Designing a nanobody against a Burkholderia phage portal protein

Target, a phage portal protein from Burkholderia (possibly a single domain of it): MTALAFILKDDVPEALEERAQRAIVDGVPFVTYPGAPFAGEISERPDAIIEIVYQWPKAAEPRHALGDWLTANGITFTVIH

Starting binder, a nanobody of 122 residues: EVQLVESGGGLVQPGGSLTLSCAASGFTVSTLWTAWYRQAPGKKRELVAGIAMLGSTNYADSVKGRFTISRDNAKNSVYLQMNSLRAEDTAVYYCAAYDPFNDDDDDDNLYWGQGTLVTVSS

Predicted starting complex, target first:
């Protein structure tokens, strides 16, 4: 089972949103924020809440890179296994 | 098979410059998170610089303003330009790549090169 990390788009600081880059890859929308190790998938819930979804890496190095970035920017995230 | 091969390490004087290269095969670097780590004797491996899909970069505080990570998609390669080198930059430098889009439960999707030694000494 691949774990995923979910954040609310509204929890992303404005400074990061202003410099975010977006792309569609194979029909899937992604966003890359300044300093983030990965692009996150943009997902809209049925209630119109926008989430950014990341793979939660099994390997420690990319996982810590993602976790440290989220924590340093005060972004609350939920990991679902 | 995915492989990462570092090159460009060597002996350099303080204040000097050096460019490390990481050539990738078996995957395309443009969709990966690619990073340089370093490990000095007796210390933990630490992140130096990373570059994500779409080109977003990040740096350790100790190297900001001195080191630049870049990617050349045509050459399937990632580079670390190191300027204003200091004795504390002496370490083995490793290229790492992680595929955030591979969800194979039997693979951690993290790949390492062999390392290249950088020595900053008079």
């Amino acid at each position: 089972m691949t774990a995923l990390a979910f954040i609310l788009k509204d929890d992303v600081p404005e400074a990061l949103e202003e410099r975010a880059q977006r792309a569609i890859v194979d029909g899937v929308p992604f966003v890359t924020y300044p300093g983030a190790p990965f692009a996150g998938e943009i997902s809209e819930r049925p209630d119109a809440i926008i989430e950014i979804v990341y793979q939660w890496p099994k390997a420690a190095e990319p996982r810590h890179a993602l976790g440290d970035w989220l924590t340093a920017n005060g972004i609350t995230f939920t990991v679902i296994h | 098979e995915v492989q990462l091969v570092e090159s460009g390490g060597g002996l350099v004087q303080p204040g000097g410059s050096l460019t490390l290269s990481c050539a990738a095969s078996g995957f395309t670097v443009s969709t990966l998170w690619t990073a340089w780590y370093r490990q000095a004797p007796g210390k933990k491996r630490e992140l130096v610089a990373g570059i994500a899909m779409l080109g977003s970069t990040n740096y350790a505080d100790s190297v900001k303003g001195r080191f630049t990570i870049s990617r050349d998609n045509a050459k399937n390669s990632v580079y670390l330009q190191m300027n204003s080198l200091r004795a504390e930059d002496t370490a083995v430098y490793y290229c790492a790549a992680y595929d955030p889009f591979n969800d194979d439960d039997d693979d951690d999707n993290l790949y390492w090169g062999q390392g290249t030694l950088v020595t900053v000494s008079s």

Residues are numbered sequentially along each chain, not by an antibody scheme, and belong to the binder unless marked as the target's. All structures and binding effects are computed, not measured, and could be mistaken.

The site spans strands, loops and helix. W33, Y98 and P100 gather around target F38, while W33, Y98 and L110 meet target P62. CDR2 lies along the target's strands and its loop from Y33 to F38, and an acidic stretch of CDR3 reaches target M1, T2, K58 and A59. Each trial alters the parent, the best design so far.

Trial 1. For binding to the target, Y98D/D108E is predicted to be very harmful. In the parent, Y98 rests against target F38, P57 and P62, and D108 touches target A59. The variant cannot be placed reliably. A carboxylate probably suits the nonpolar surroundings of Y98 poorly, although the substitutions are not tested separately.

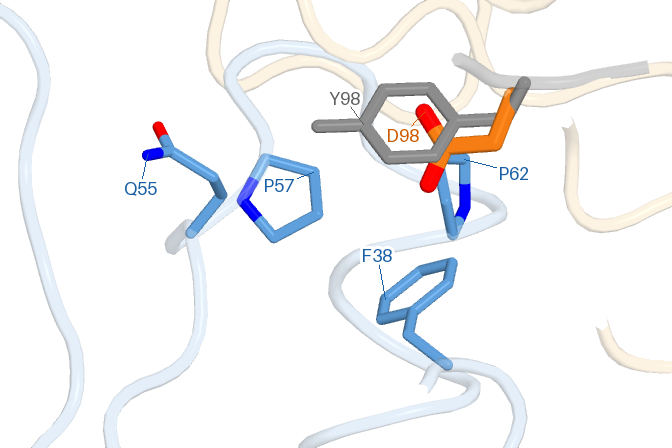
Y98D on the parent's pose near target F38, P57 and P62, with the old side chain gray, the new one orange and target residues blue. Dashes in these pictures mark polar contacts in a single prediction; only those that persist from model to model count as bonds in the text.

Trial 2. With S56F/L110Y, the binder is predicted to bind much less tightly. S56 hydrogen bonds to the backbone of target Y33 and G35, and L110 fits against target A59, E61 and P62. One substitution removes a hydroxyl and both add bulk, but without a dependable model of the complex, neither can be singled out.

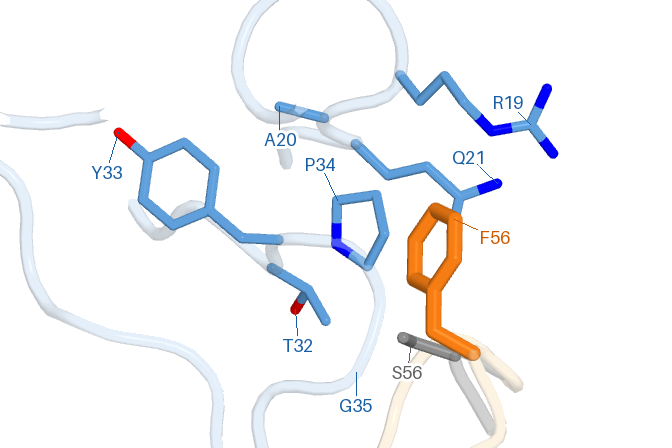
S56F on the parent's pose, beside target Q21, T32, Y33, P34 and G35.

Trial 3. The takeaway for T31R/N58Q is that predicted binding improves greatly. T31 has no steady partner, whereas R31 forms a salt bridge with target D26. N58 only touches target G35; glutamine, one methylene longer, also hydrogen bonds to the backbone of target G35 and A36 and meets target P37. Elsewhere, S56 gains a bond to target A36 and F101 reaches target V25, while M53 loses target F30 and T32. Longer reach plausibly helps at both positions. This variant becomes the parent.

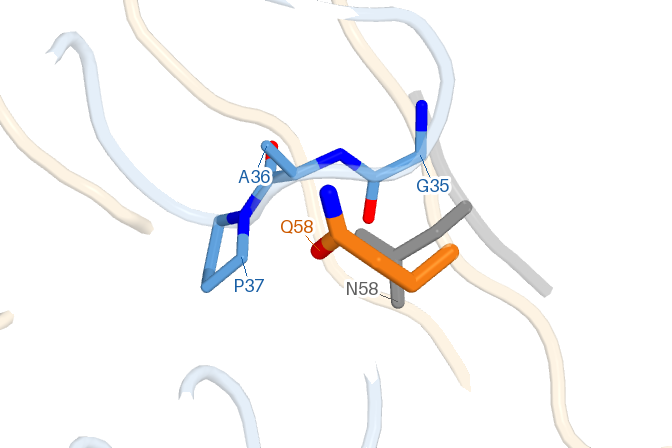
N58Q beside target G35, A36 and P37.

Trial 4. R31K/Q58N is predicted to be very harmful to binding. Lysine keeps the positive charge but not the bridge to target D26, and asparagine gives up the backbone hydrogen bonds. The contacts just gained by S56 and F101 also disappear. Side-chain length and geometry seem to matter even when the chemical class is conserved.

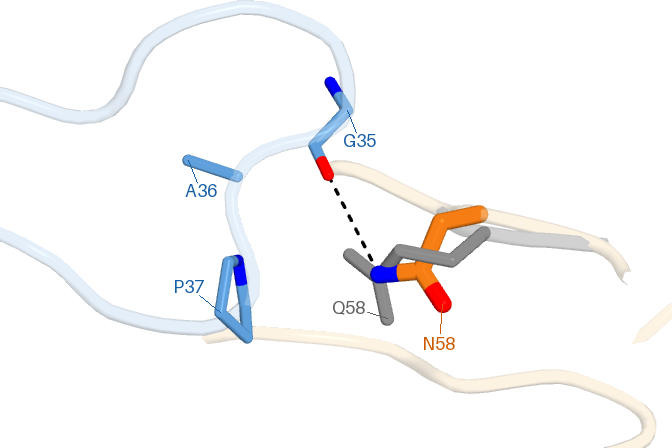
Q58N beside target G35, A36 and P37.

Trial 5. With Y98P/D107I, the binder is expected to bind far less tightly, and no reliable arrangement emerges. D107 only grazes target K58, so suspicion falls on P98, which lacks both a backbone NH and the aromatic ring that meets target F38, P57 and P62.

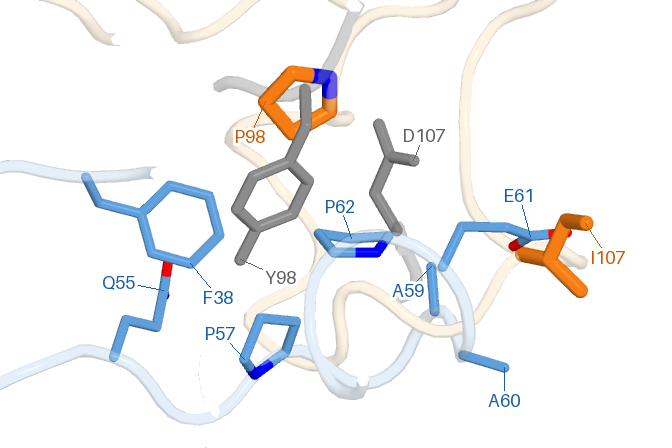
Y98P/D107I on the parent's pose, near target F38, P57, A59 and P62.

Trial 6. For P100V/D108S, predicted binding deteriorates sharply. The parent sets P100 against target F38 and D108 against target A59, but the variant's placement is uncertain. Since valine is also nonpolar, the loss may involve proline's shape or its restraint of the loop, though D108S could contribute.

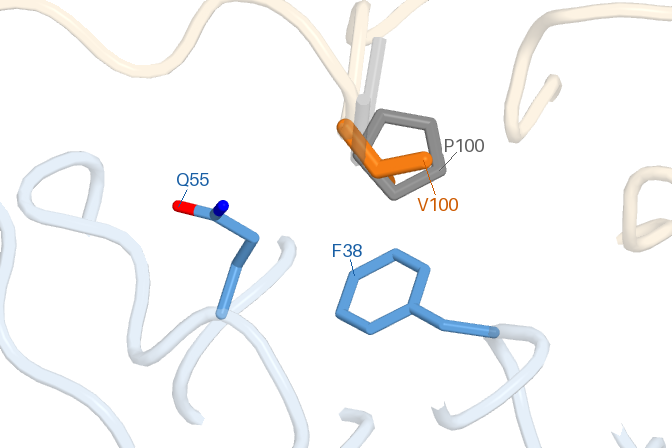
P100V near target F38 and Q55.

Trial 7. For binding, Y98D/D107S is predicted to be highly damaging, and the model settles on no trustworthy complex. D107 has only a glancing contact with target K58 to lose. Y98D has now fared badly with different partners, strengthening the inference that the patch around target F38 and P62 favors tyrosine over a charge.

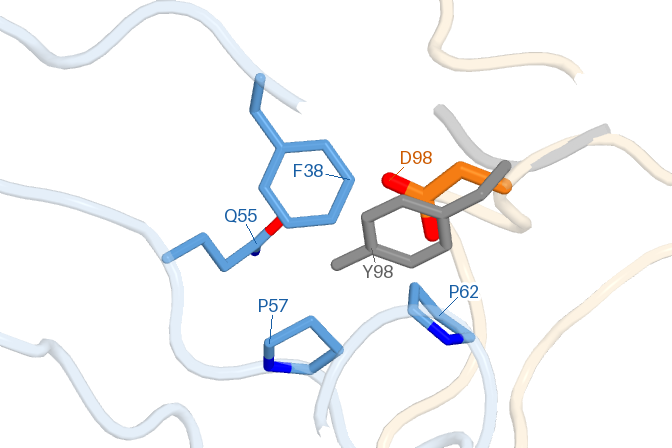
Y98D on the parent's pose, near target F38, Q55, P57 and P62.

Trial 8. With S56F/D103A, the binder is predicted to bind more tightly. F56 trades serine's hydrogen bonds for packing against target Q21, T32, Y33 and P34, while L54 loses target T32. A103 keeps the hydrogen bond to target T2, which uses the binder's backbone and needs no carboxylate. The ring's broad surface may outweigh the lost bonds, although removing a charge could also help. The loss in trial 2 may therefore reflect L110Y or the earlier parent. Both substitutions are carried forward.

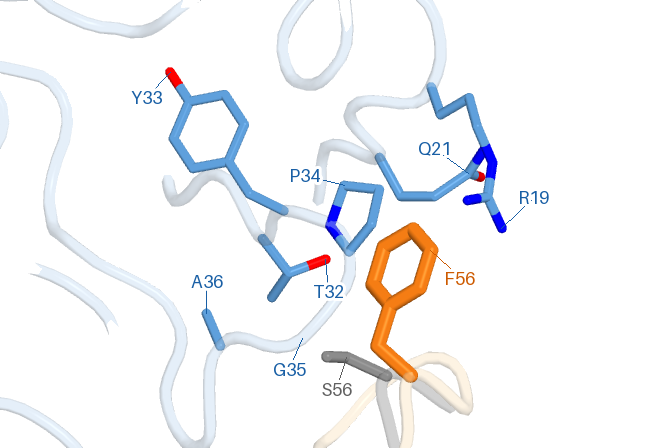
S56F beside target Q21, T32, Y33 and P34.

Trial 9. The takeaway for W33M/A103H is a steep fall in predicted binding. W33 spans target P37, F38, P62 and A65, whereas A103 bonds to target T2 through its backbone. The variant has no well-defined placement, but a slender methionine probably cannot cover the surface that an indole does.

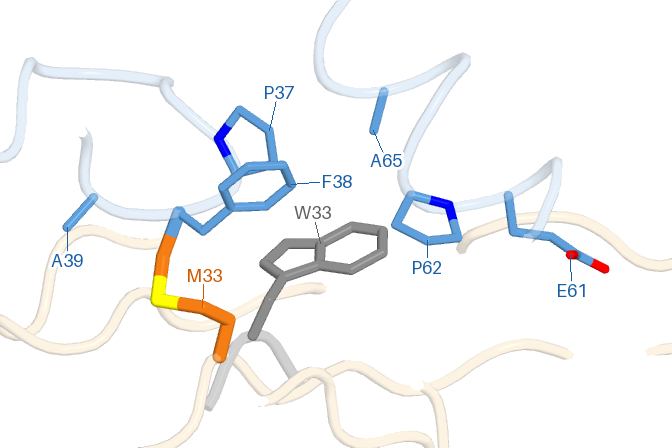
W33M among target P37, F38, P62 and A65.

Trial 10. D105M/L110M is predicted to be harmful to binding. M105 still touches target M1 and keeps its backbone bond to target K58, but loses aspartate's hydrogen bonds to target T2. M110 meets target A59, E61 and P62 as leucine does. The missing polar bonds are thus the likelier cause.

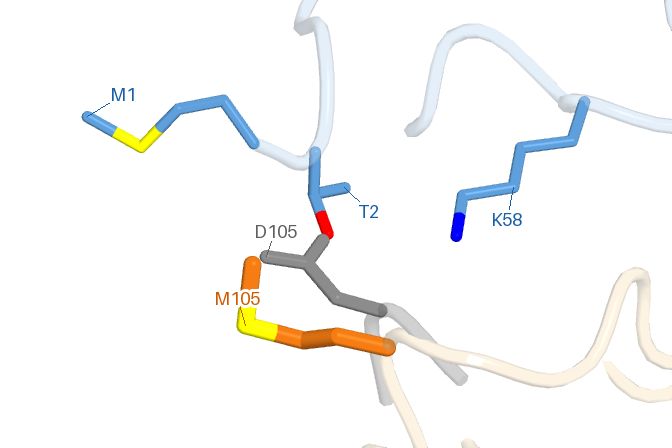
D105M near target M1, T2 and K58.

Trial 11. With R31F/Y98W, the binder is expected to bind much more weakly, and its position becomes uncertain. R31 touches target V25 and pairs with target D26, a bridge phenylalanine cannot form. Tryptophan keeps position 98 aromatic but may fit poorly among target F38, P57 and P62. Either change could be responsible.

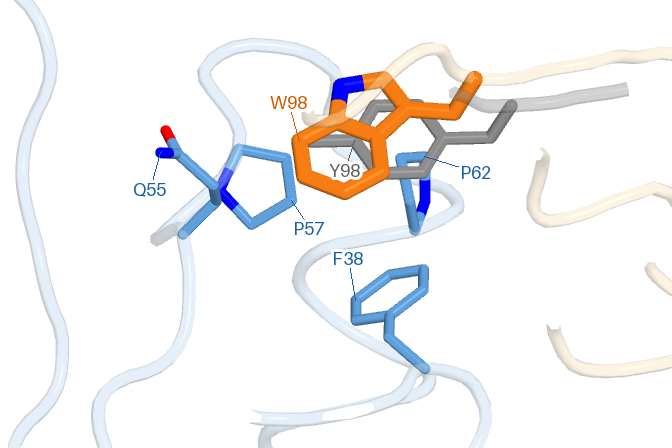
Y98W near target F38, P57 and P62.

Trial 12. For P100Y/D104R, predicted binding deteriorates greatly. Y100 retains target F38 and adds packing and hydrogen bonds with target Q55, while R104 loses a marginal contact with target K58. Farther away, L54 exchanges target Q21 for target T32, M53 leaves target V25, and the bridge from R31 to target D26 breaks. The local gains may come at the price of shifting the rest of the binder.

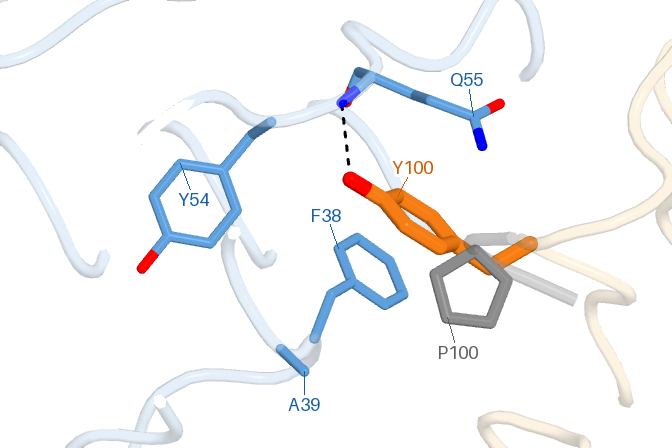
P100Y near target F38, A39, Y54 and Q55.

Trial 13. Y98I/D105P is predicted to be very harmful to binding and yields no credible complex. Isoleucine is nonpolar but offers target F38, P57 and P62 no flat ring. Proline cannot reproduce the hydrogen bonds from D105 to target T2 and may bend the loop. Both changes plausibly contribute.

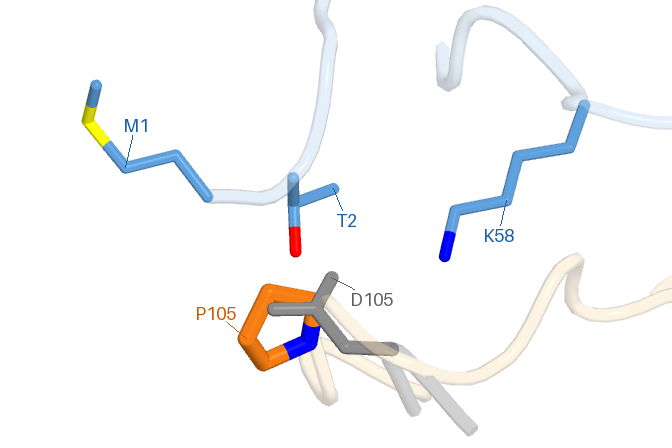
D105P near target M1, T2 and K58.

Trial 14. With P100D/D104E, the binder is predicted to bind far less tightly and cannot be positioned with confidence. D104E is a mild change at a residue that just brushes target K58. P100D is more suspect, since it replaces a rigid ring beside target F38 with another charge in an already acidic loop.

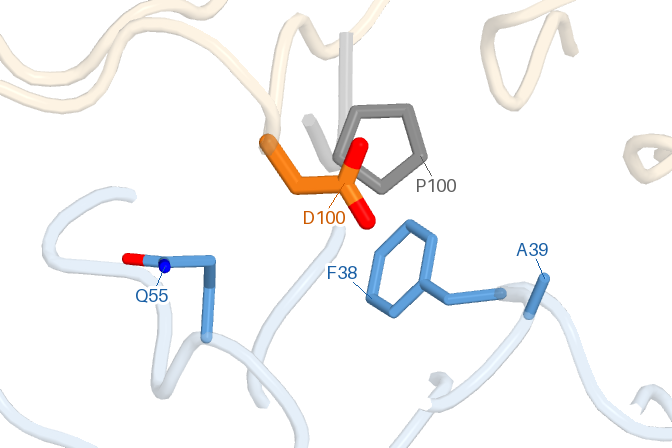
P100D near target F38, A39 and Q55.

Trial 15. The takeaway for R31F/W33R is that predicted binding deteriorates severely. No dependable structure results, but the parent suggests why: F31 cannot pair with target D26, and R33 brings a charge to the nonpolar surface of target P37, F38, P62 and A65.

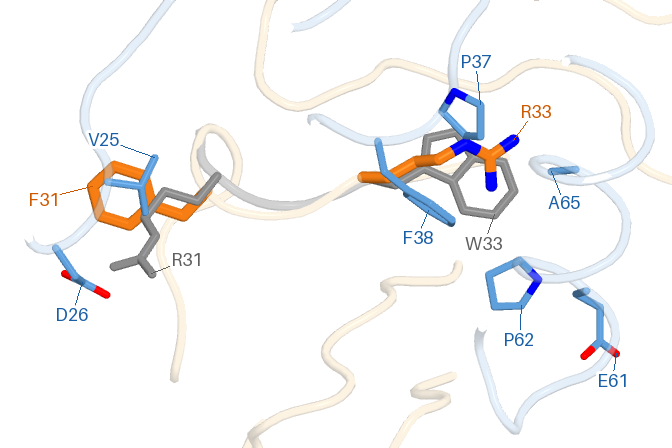
R31F/W33R on the parent's pose, near target V25, D26, P37, F38 and P62.

Trial 16. For binding to the target, F101Q/L110Y is predicted to be very harmful, leaving the binder's placement unresolved. Polar glutamine is probably a poor replacement for F101 against target V25 and F30. Tyrosine may also crowd target A59, E61 and P62, consistent with trial 2, although L110Y is never tested alone.

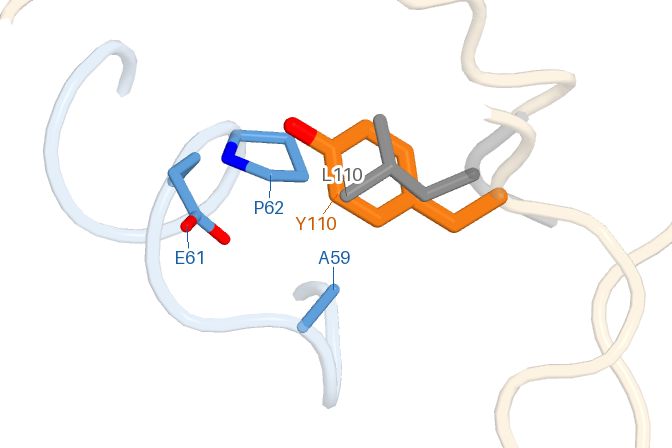
L110Y beside target A59, E61 and P62.

The best design is that of trial 8, which carries T31R/S56F/N58Q/D103A. It is predicted to bind far better than the starting binder, and its interface is modelled with moderate confidence.

Final sequence: EVQLVESGGGLVQPGGSLTLSCAASGFTVSRLWTAWYRQAPGKKRELVAGIAMLGFTQYADSVKGRFTISRDNAKNSVYLQMNSLRAEDTAVYYCAAYDPFNADDDDDNLYWGQGTLVTVSS

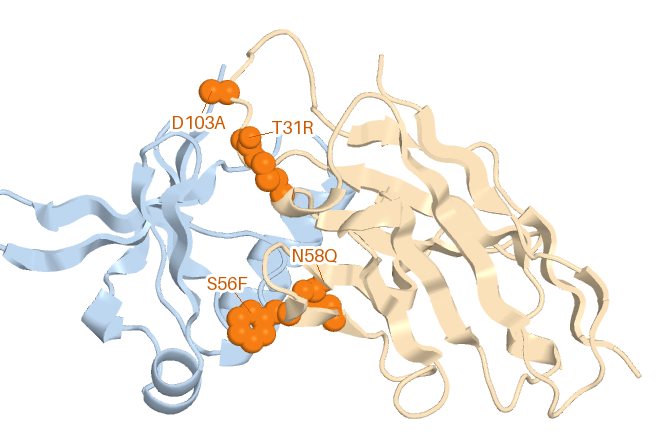
The final complex, with the target pale blue, the binder pale orange and the side chains that differ from the start as orange spheres.

The predictions favor a nonpolar core around target F38 and P62, made of tryptophan at binder position 33, tyrosine at 98, proline at 100 and leucine at 110. Nearby, they favor F101 against target V25 and F30, and F56 against target Q21, T32, Y33 and P34. The preferred polar partners are R31 for target D26, Q58 for the backbone of target G35 and A36, and D105 for target T2. Alanine suffices at 103, where the backbone makes the contact.

Because the substitutions come in pairs, these individual preferences remain inferences. On that footing, the predictions argue against placing charges in the core, reshaping its rings, or giving up the polar bonds around it, even for a similar side chain or for new contacts elsewhere.